# Fitting a minibinder to a DUF3293 protein

Our target is a DUF3293 domain-containing protein from Pinirhizobacter, possibly just one domain of it.

Target sequence: MALVNAHDTAYRRTDYRVRLPRGGHASIRVDAPLPPELSAVIGEACWAIITGWNPGSVRQSPEVNRAAQRRLLGLLKAASPSVLWPSVGVGNQLWREASLFVVGIDAWRILAIAEACGQHAIVCGKGKARPALAWL

The site spans helices, strands and loops, mixing greasy patches with basic side chains. Against it sits a minibinder of 73 residues with two helices.

Starting binder, our first lead: MSFSDFSESLSSEEYEKQNEEILEAFAEMFEEILEYGKSSGSSSDSSFNFGSDSGSDLIAYLDFIKWFLDVLQ

The two are predicted to dock like this:
């Protein structure tokens, strides 16, 4: 859609690198099949990649962003996900963004948490369905 | 808005600052993330301790830092 084309394109090109427990990472990309390592831990559950960084899509100070990430971590823990792992969005033009990968939080609650953190979009899915970009 | 604000070039100084900020955010959360993985009762495959043994949270953190720096290269 023309209304969100620049940010939508950027998010769809982003490689969301999820840190794995035994080292290394597995990549999530919007509209691409999930890697086997992540499919295994996701099972049939809902999952998401969420950040607290730059609330309102406005560049913030490092202090605000660190606090925003701690707030996100608290909200996610309160929802008792079965998986809560670090991830880093790796975009074009050296863009990088801290995020968290979670499994086992219902979609409505994930969206509520993202909205509470001032985020306009998240990457999410359920089971083996391809990752989707959800706009709030 | 990361993409729209810098659209042209990110200097090496700006890139390093971005990476330091991200790493500092993870540094503040890392111990809590490790503890969550230990207490969640996850099984072997899905049980998450970066670097794995209990006396080595520092080793897990240093391994995470190394990975993070490699990912950004």
């Amino acid at each position: 859609m023309a209304l969100v084309n620049a940010h939508d394109t950027a998010y769809r090109r982003t490689d969301y690198r999820v840190r794995l427990p035994r080292g290394g990472h597995a990549s999530i990309r919007v509209d691409a099949p999930l890697p086997p390592e992540l499919s295994a831990v996701i099972g049939e559950a809902c999952w998401a990649i969420i950040t607290g960084w730059n609330p309102g899509s406005v560049r913030q100070s490092p202090e605000v962003n660190r606090a925003a990430q701690r707030r996100l971590l608290g909200l996610l823990k309160a929802a008792s996900p079965s998986v809560l792992w670090p991830s880093v969005g790796v975009g074009n033009q050296l863009w990088r963004e801290a995020s968290l990968f979670v499994v086992g939080i219902d979609a409505w609650r994930i969206l509520a948490i993202a909205e509470a953190c001032g985020q306009h979009a998240i990457v999410c899915g359920k089971g083996k369905a391809r990752p989707a970009l959800a706009w709030l | 808005m990361s993409f729209s604000d810098f659209s042209e070039s990110l200097s090496s100084e700006e890139y390093e600052k971005q990476n330091e900020e991200i790493l500092e955010a993870f540094a503040e959360m890392f111990e809590e993330i490790l503890e969550y993985g230990k207490s969640s009762g996850s099984s072997s495959d899905s049980s998450f301790n970066f670097g794995s043994d209990s006396g080595s949270d520092l080793i897990a953190y240093l391994d995470f830092i190394k990975w993070f720096l490699d990912v950004l290269q």

Every structure and binding change here comes from a computer model, not from measurement.

## 1. I22S and A25E

Computed against the current lead, I22S with A25E is negative for binding. Binder I22, in helix 1, rests on target R96, E97 and A98, and the small, polar serine gives up most of that packing. E25 reaches target R66 and Q69, but the neighbouring binder E24 loses its salt bridge to R66.

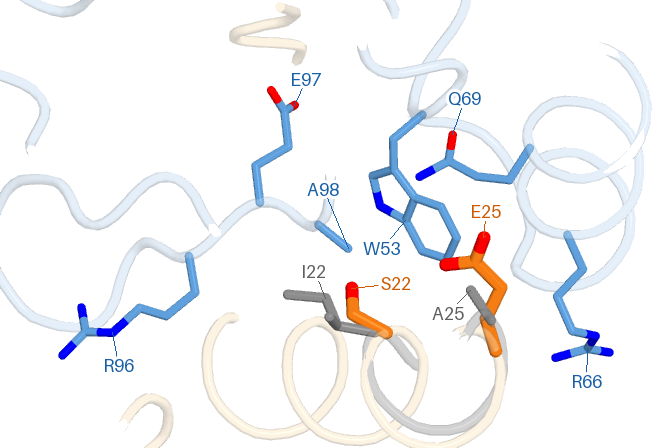
A25E and I22S near target W53, R66 and R96, with old side chains gray, new ones orange and target residues blue. Only one of the repeated predictions is pictured each time, with dashes for its possible hydrogen bonds; the description keeps to bonds found in a majority of the models.

## 2. N19S and F50W

Relative to the current lead, N19S with F50W gives a poorer predicted binder. Binder N19 hardly meets the target to begin with. In the binder's middle loop, W50 extends phenylalanine's contact with target P86 to R19, L20, P21 and W85, so the contacts do not explain the decline.

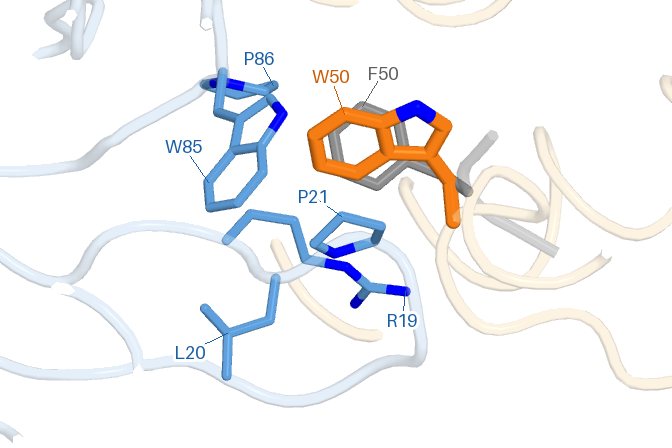
F50W beside target R19, P21, W85 and P86.

## 3. E32W, F48Y and W67G

Per the model, binding after E32W, F48Y and W67G moves sharply downward. Glycine strips away the helix 2 ring that covers target R19, G24, H25 and V88 and hydrogen-bonds to H25. Binder W32 cannot keep the salt bridge to target K77, and Y48 only grazes the surface. All three losses may contribute.

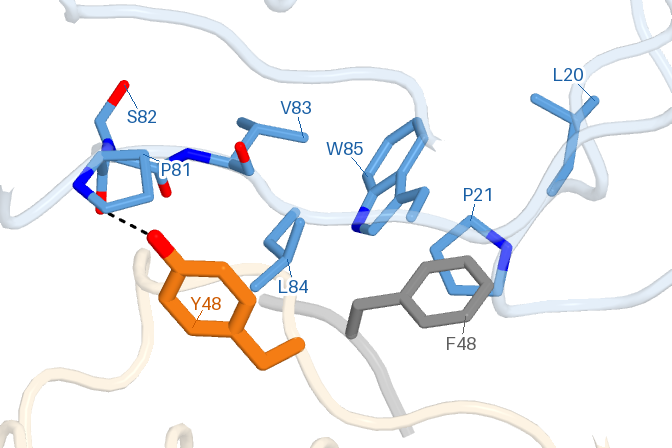
F48Y near target P21, L84 and W85.

## 4. S2P and E28M

Against the target, S2P with E28M makes for an essentially unchanged binder in the prediction. Binder P2 settles on target Y11 and W95. M28 trades a salt bridge with target R66 for packing along R66 and R70, while binder E24 remains to balance the charge.

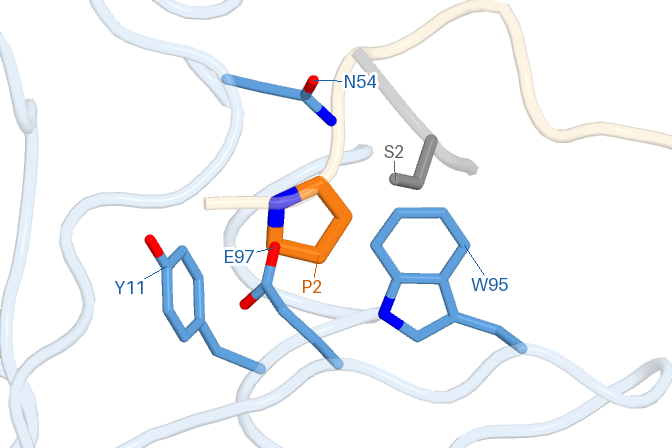
S2P near target Y11 and W95.

## 5. E24L and E28R

E24L with E28R is a probable large impairment, the model says. Both helix 1 salt bridges to target R66 disappear, and a positive charge now faces R66 and R70. Alongside variant 4, this suggests that the basic patch can spare one acidic partner but resists this bigger shift in charge.

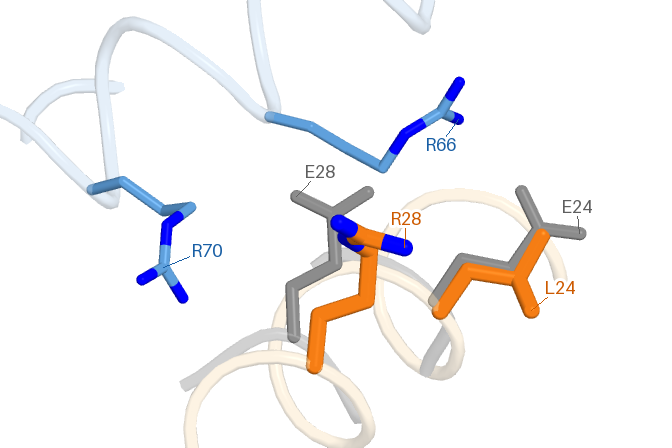
E28R and E24L opposite target R66 and R70.

## 6. Y15H, Y36L and D45E

Together, Y15H, Y36L and D45E compute as negative for binding. Binder H15 keeps its packing partners, and position 45 stays off the target. The likeliest cost is in helix 1, where L36 retains target K77 but loses tyrosine's packing on P81 and L84 and its hydrogen bond to the P81 backbone.

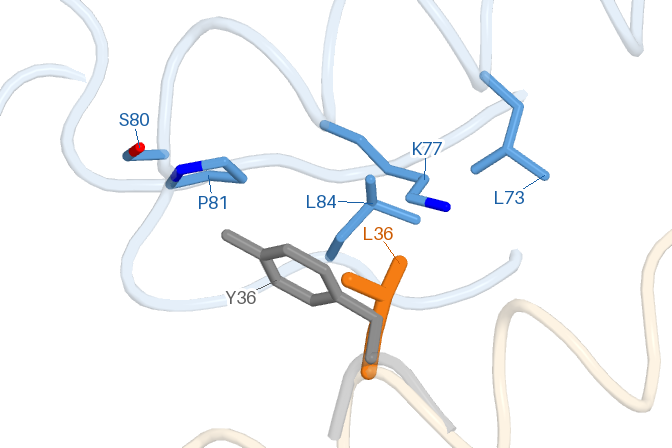
Y36L near target K77, P81 and L84.

## 7. M1F and F3H

Relative to the current lead, M1F with F3H gives a better predicted binder. Where methionine only brushes target S57, binder F1 nestles among Y11, Y16, I49, T51, A121, I122 and V123, a largely hydrophobic pocket well suited to an aromatic ring. Binder H3 keeps target W95 and adds A10 and a backbone hydrogen bond to H7. This variant becomes the current lead.

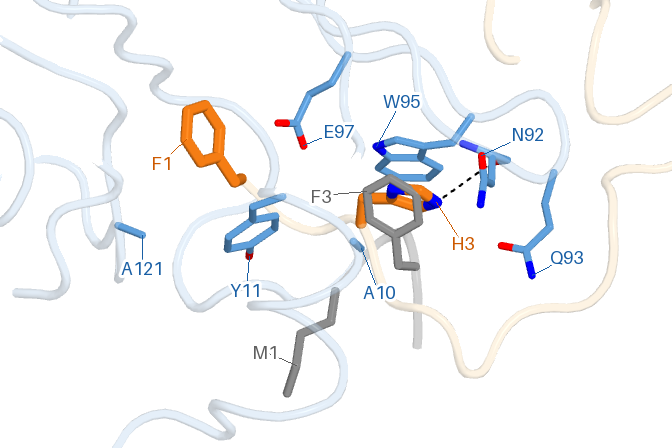
M1F and F3H near target A10, Y11, W95 and A121, with the old binder laid onto the new pose.

## 8. F26N and F50M

Modelled binding after F26N and F50M falls steeply. Binder F26, in helix 1, covers target P86, V88 and A98, but asparagine keeps only A98. M50 also lets go of P86. Pulling both rings off this nonpolar patch plausibly explains the drop.

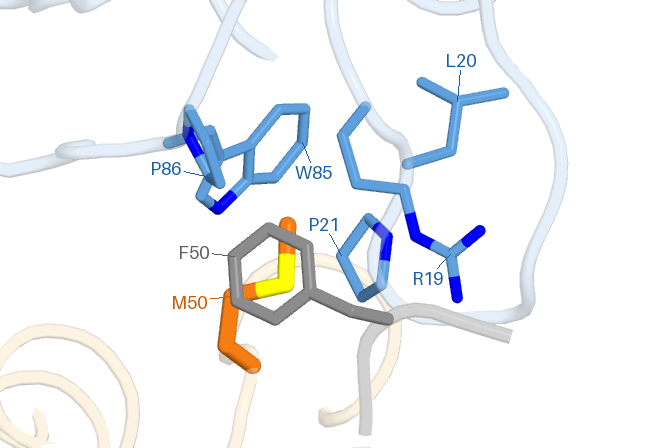
F50M near target P21, W85 and P86, with the old binder laid onto the new pose.

## 9. L10I, Y15K and N49Y

L10I, Y15K and N49Y make for a worse binder in the prediction. Binder I10 and K15 still touch target L94, and Y49 gains P21. However, binder positions 7 and 10 lose backbone hydrogen bonds to target Q93, perhaps loosening the N-terminal loop.

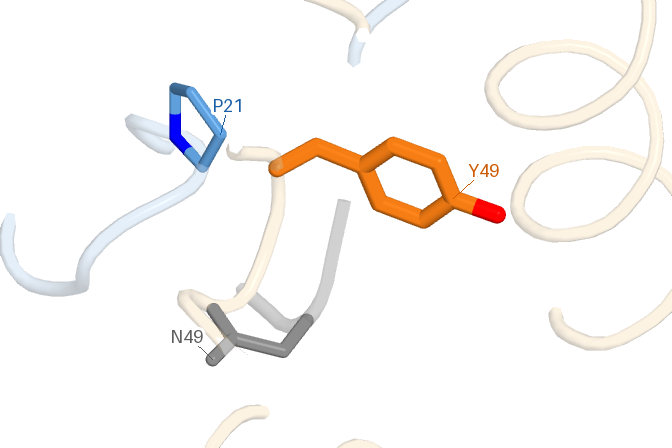
N49Y beside target P21, with the old binder laid onto the new pose.

## 10. D5S and S47V

D5S with S47V is computed to be a probable wash. Binder S5 gives up a salt bridge to target R13 but adds a hydrogen bond to the A6 backbone, possibly an even trade. Position 47 skims target P21 either way.

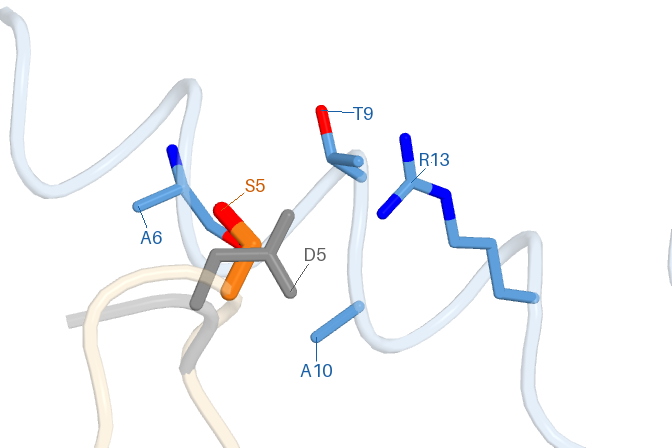
D5S near target A6, T9 and R13.

## 11. F1Y and M29I

Computed against the current lead, F1Y with M29I is negative for binding. Binder Y1 is out of the pocket, only glancing off target A10, perhaps because its hydroxyl is hard to bury there. In helix 1, I29 keeps target L73 and swaps Q69 for R70.

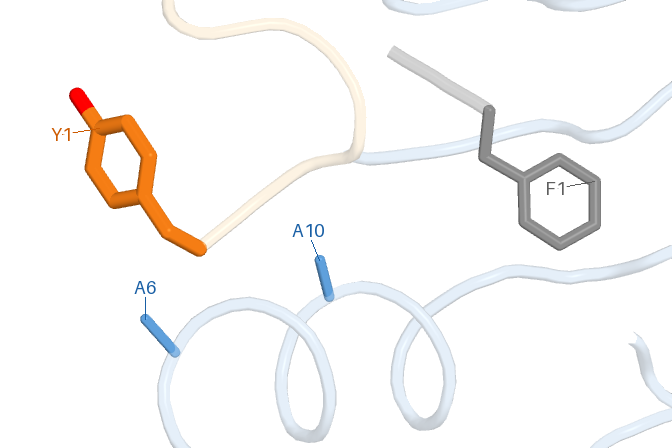
F1Y near target A6 and A10, with the old binder laid onto the new pose.

## 12. D5G, G51P and D63E

D5G, G51P and D63E give a predicted binder equivalent to the current lead. The binder sheds salt bridges from position 5 to target R13 and from 63 to R19, plus a backbone hydrogen bond from 51 to P21. These polar links appear dispensable, perhaps because water competes for them.

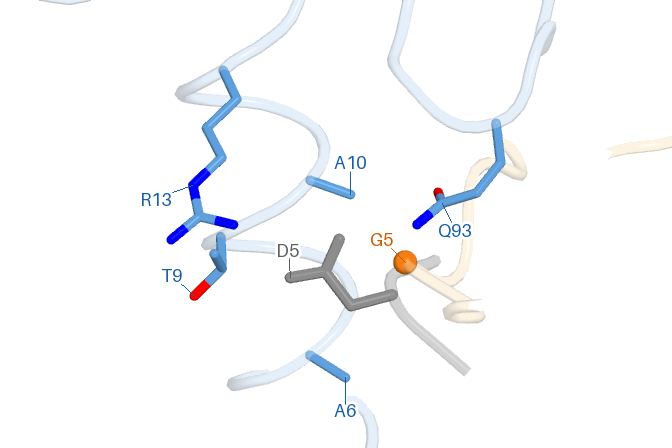
D5G near target A6, T9 and R13.

## 13. F1M and W67Q

Per the model, binding after F1M and W67Q moves far downward. Binder M1 reaches target Y11, Y16 and I122, only part of the phenylalanine's pocket. Q67 hydrogen-bonds to target R19 but abandons G24, H25 and V88. Two broad aromatic contacts shrink at once, so we cannot apportion the loss.

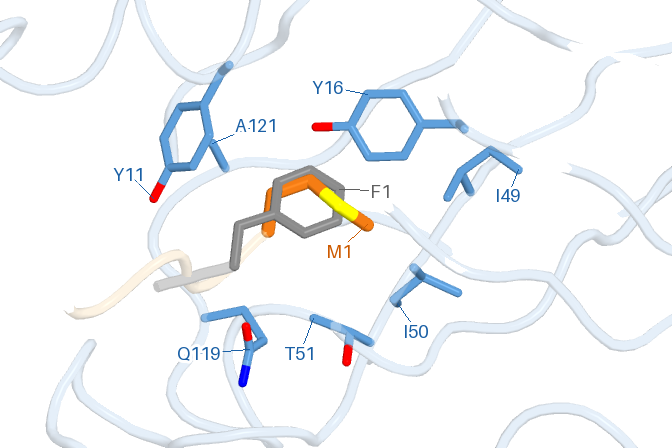
F1M near target Y11, Y16, I49 and A121.

## 14. E32Q and W67Y

Against the target, E32Q with W67Y makes for a worse modelled binder. Binder Q32 reduces the salt bridge with target K77 to a neutral hydrogen bond. Y67 keeps target R19 and G24 but misses H25 and V88, suggesting that a single ring cannot match tryptophan's span.

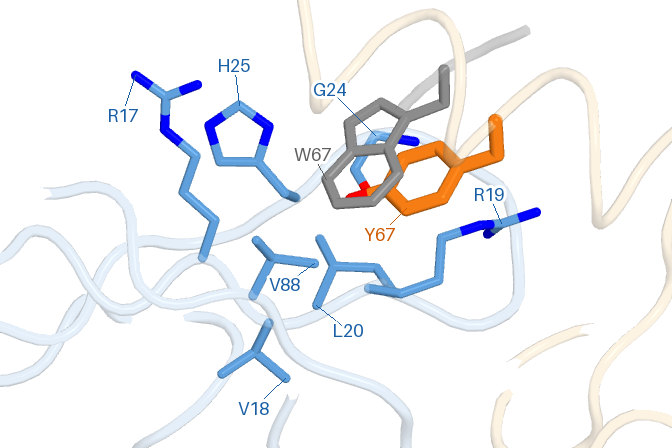
W67Y near target R19, G24, H25 and V88.

## 15. S4F and G51V

For predicted binding, S4F with G51V is a probable wash. Binder position 4 exchanges target H7 for W95, while V51 loses the backbone hydrogen bond to P21. The new aromatic contact brings no evident net gain.

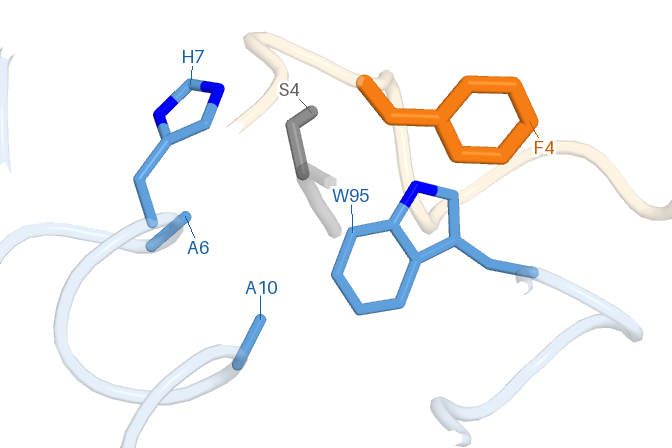
S4F near target H7 and W95.

## 16. L10D and F48V

L10D with F48V computes as negative for binding. Both loop positions come away from the target: binder D10 from Q93 and L94, V48 from P21 and W85. A charge is a poor partner for leucine, and valine probably lacks the ring's reach.

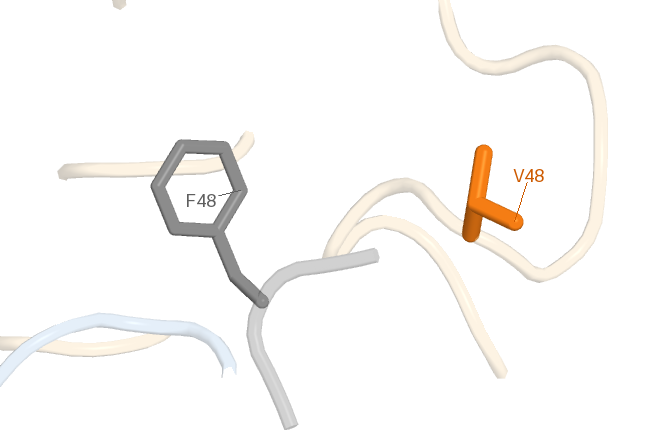
F48V, with the old binder laid onto the new pose and no target residue close enough to draw.

## 17. S47E, D63E and V71I

Relative to the current lead, S47E, D63E and V71I give a better predicted binder. In helix 2, position 71 shifts from target R17 to V88, a natural hydrophobic partner for isoleucine. Binder E47 makes no lasting contact, E63 loses the salt bridge to target R19, and binder Y15 gains a hydrogen bond to target R96. V71I is a plausible contributor, though never tested alone. All three substitutions join the current lead.

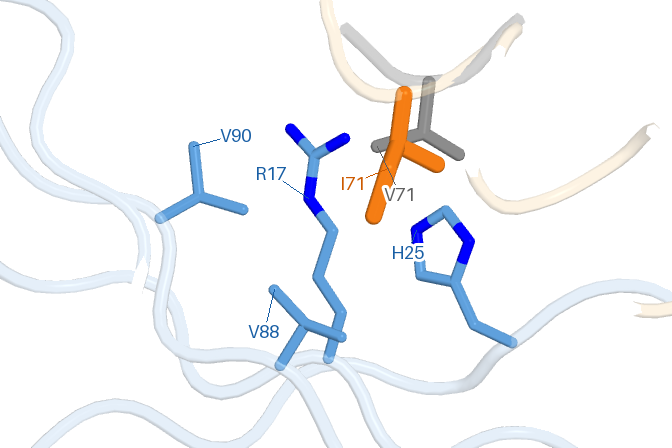
V71I near target R17 and V88.

## 18. Y36W and N49L

Modelled binding after Y36W and N49L drops sharply. Binder W36 spreads onto target S82 and V83 but loses tyrosine's hydrogen bond to the P81 backbone, just as leucine does. L49 adds packing on target P21, while distant binder contacts with N92 and Q93 fade. The added bulk apparently cannot offset those losses.

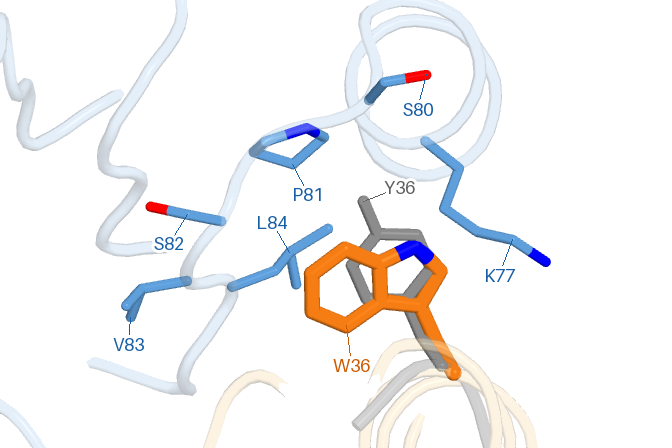
Y36W near target K77, P81 and L84.

## What this target wants

The best design overall is variant 17, carrying M1F, F3H, S47E, D63E and V71I, and its interface is confidently predicted.

Final binder: FSHSDFSESLSSEEYEKQNEEILEAFAEMFEEILEYGKSSGSSSDSEFNFGSDSGSDLIAYLEFIKWFLDILQ

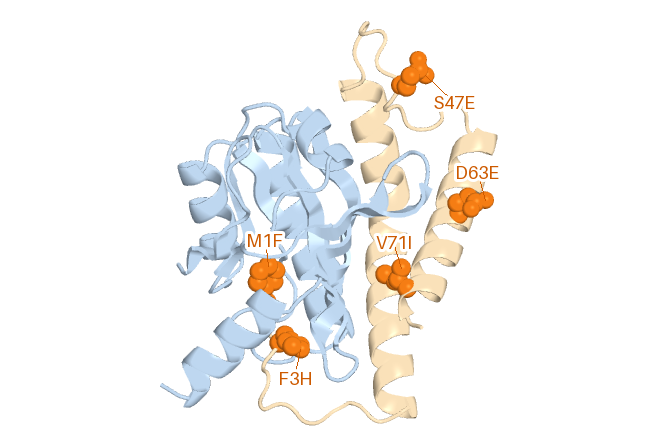
The final complex, with the target pale blue, the binder pale orange and side chains that differ from the start as orange spheres.

Because substitutions come in groups, each preference is an inference. The predictions favor well-fitted aromatics on the binder: F1 in the pocket by target Y11 and I122, F26 over P86 and V88, Y36 bonding to the P81 backbone, F48 and F50 against W85, and W67 spanning R19 to V88. Hydrophobic side chains at binder positions 10, 22 and 71 fill in around them, with histidine at 3 beside target W95.

They also favor an acid at binder position 24 or 28 facing target R66, and probably one at 32 facing K77, while the salt bridges from positions 5 and 63 look optional. What they discourage is placing positive charge opposite target R66, shrinking the anchoring rings or making them polar, and assuming that a bigger ring fits better.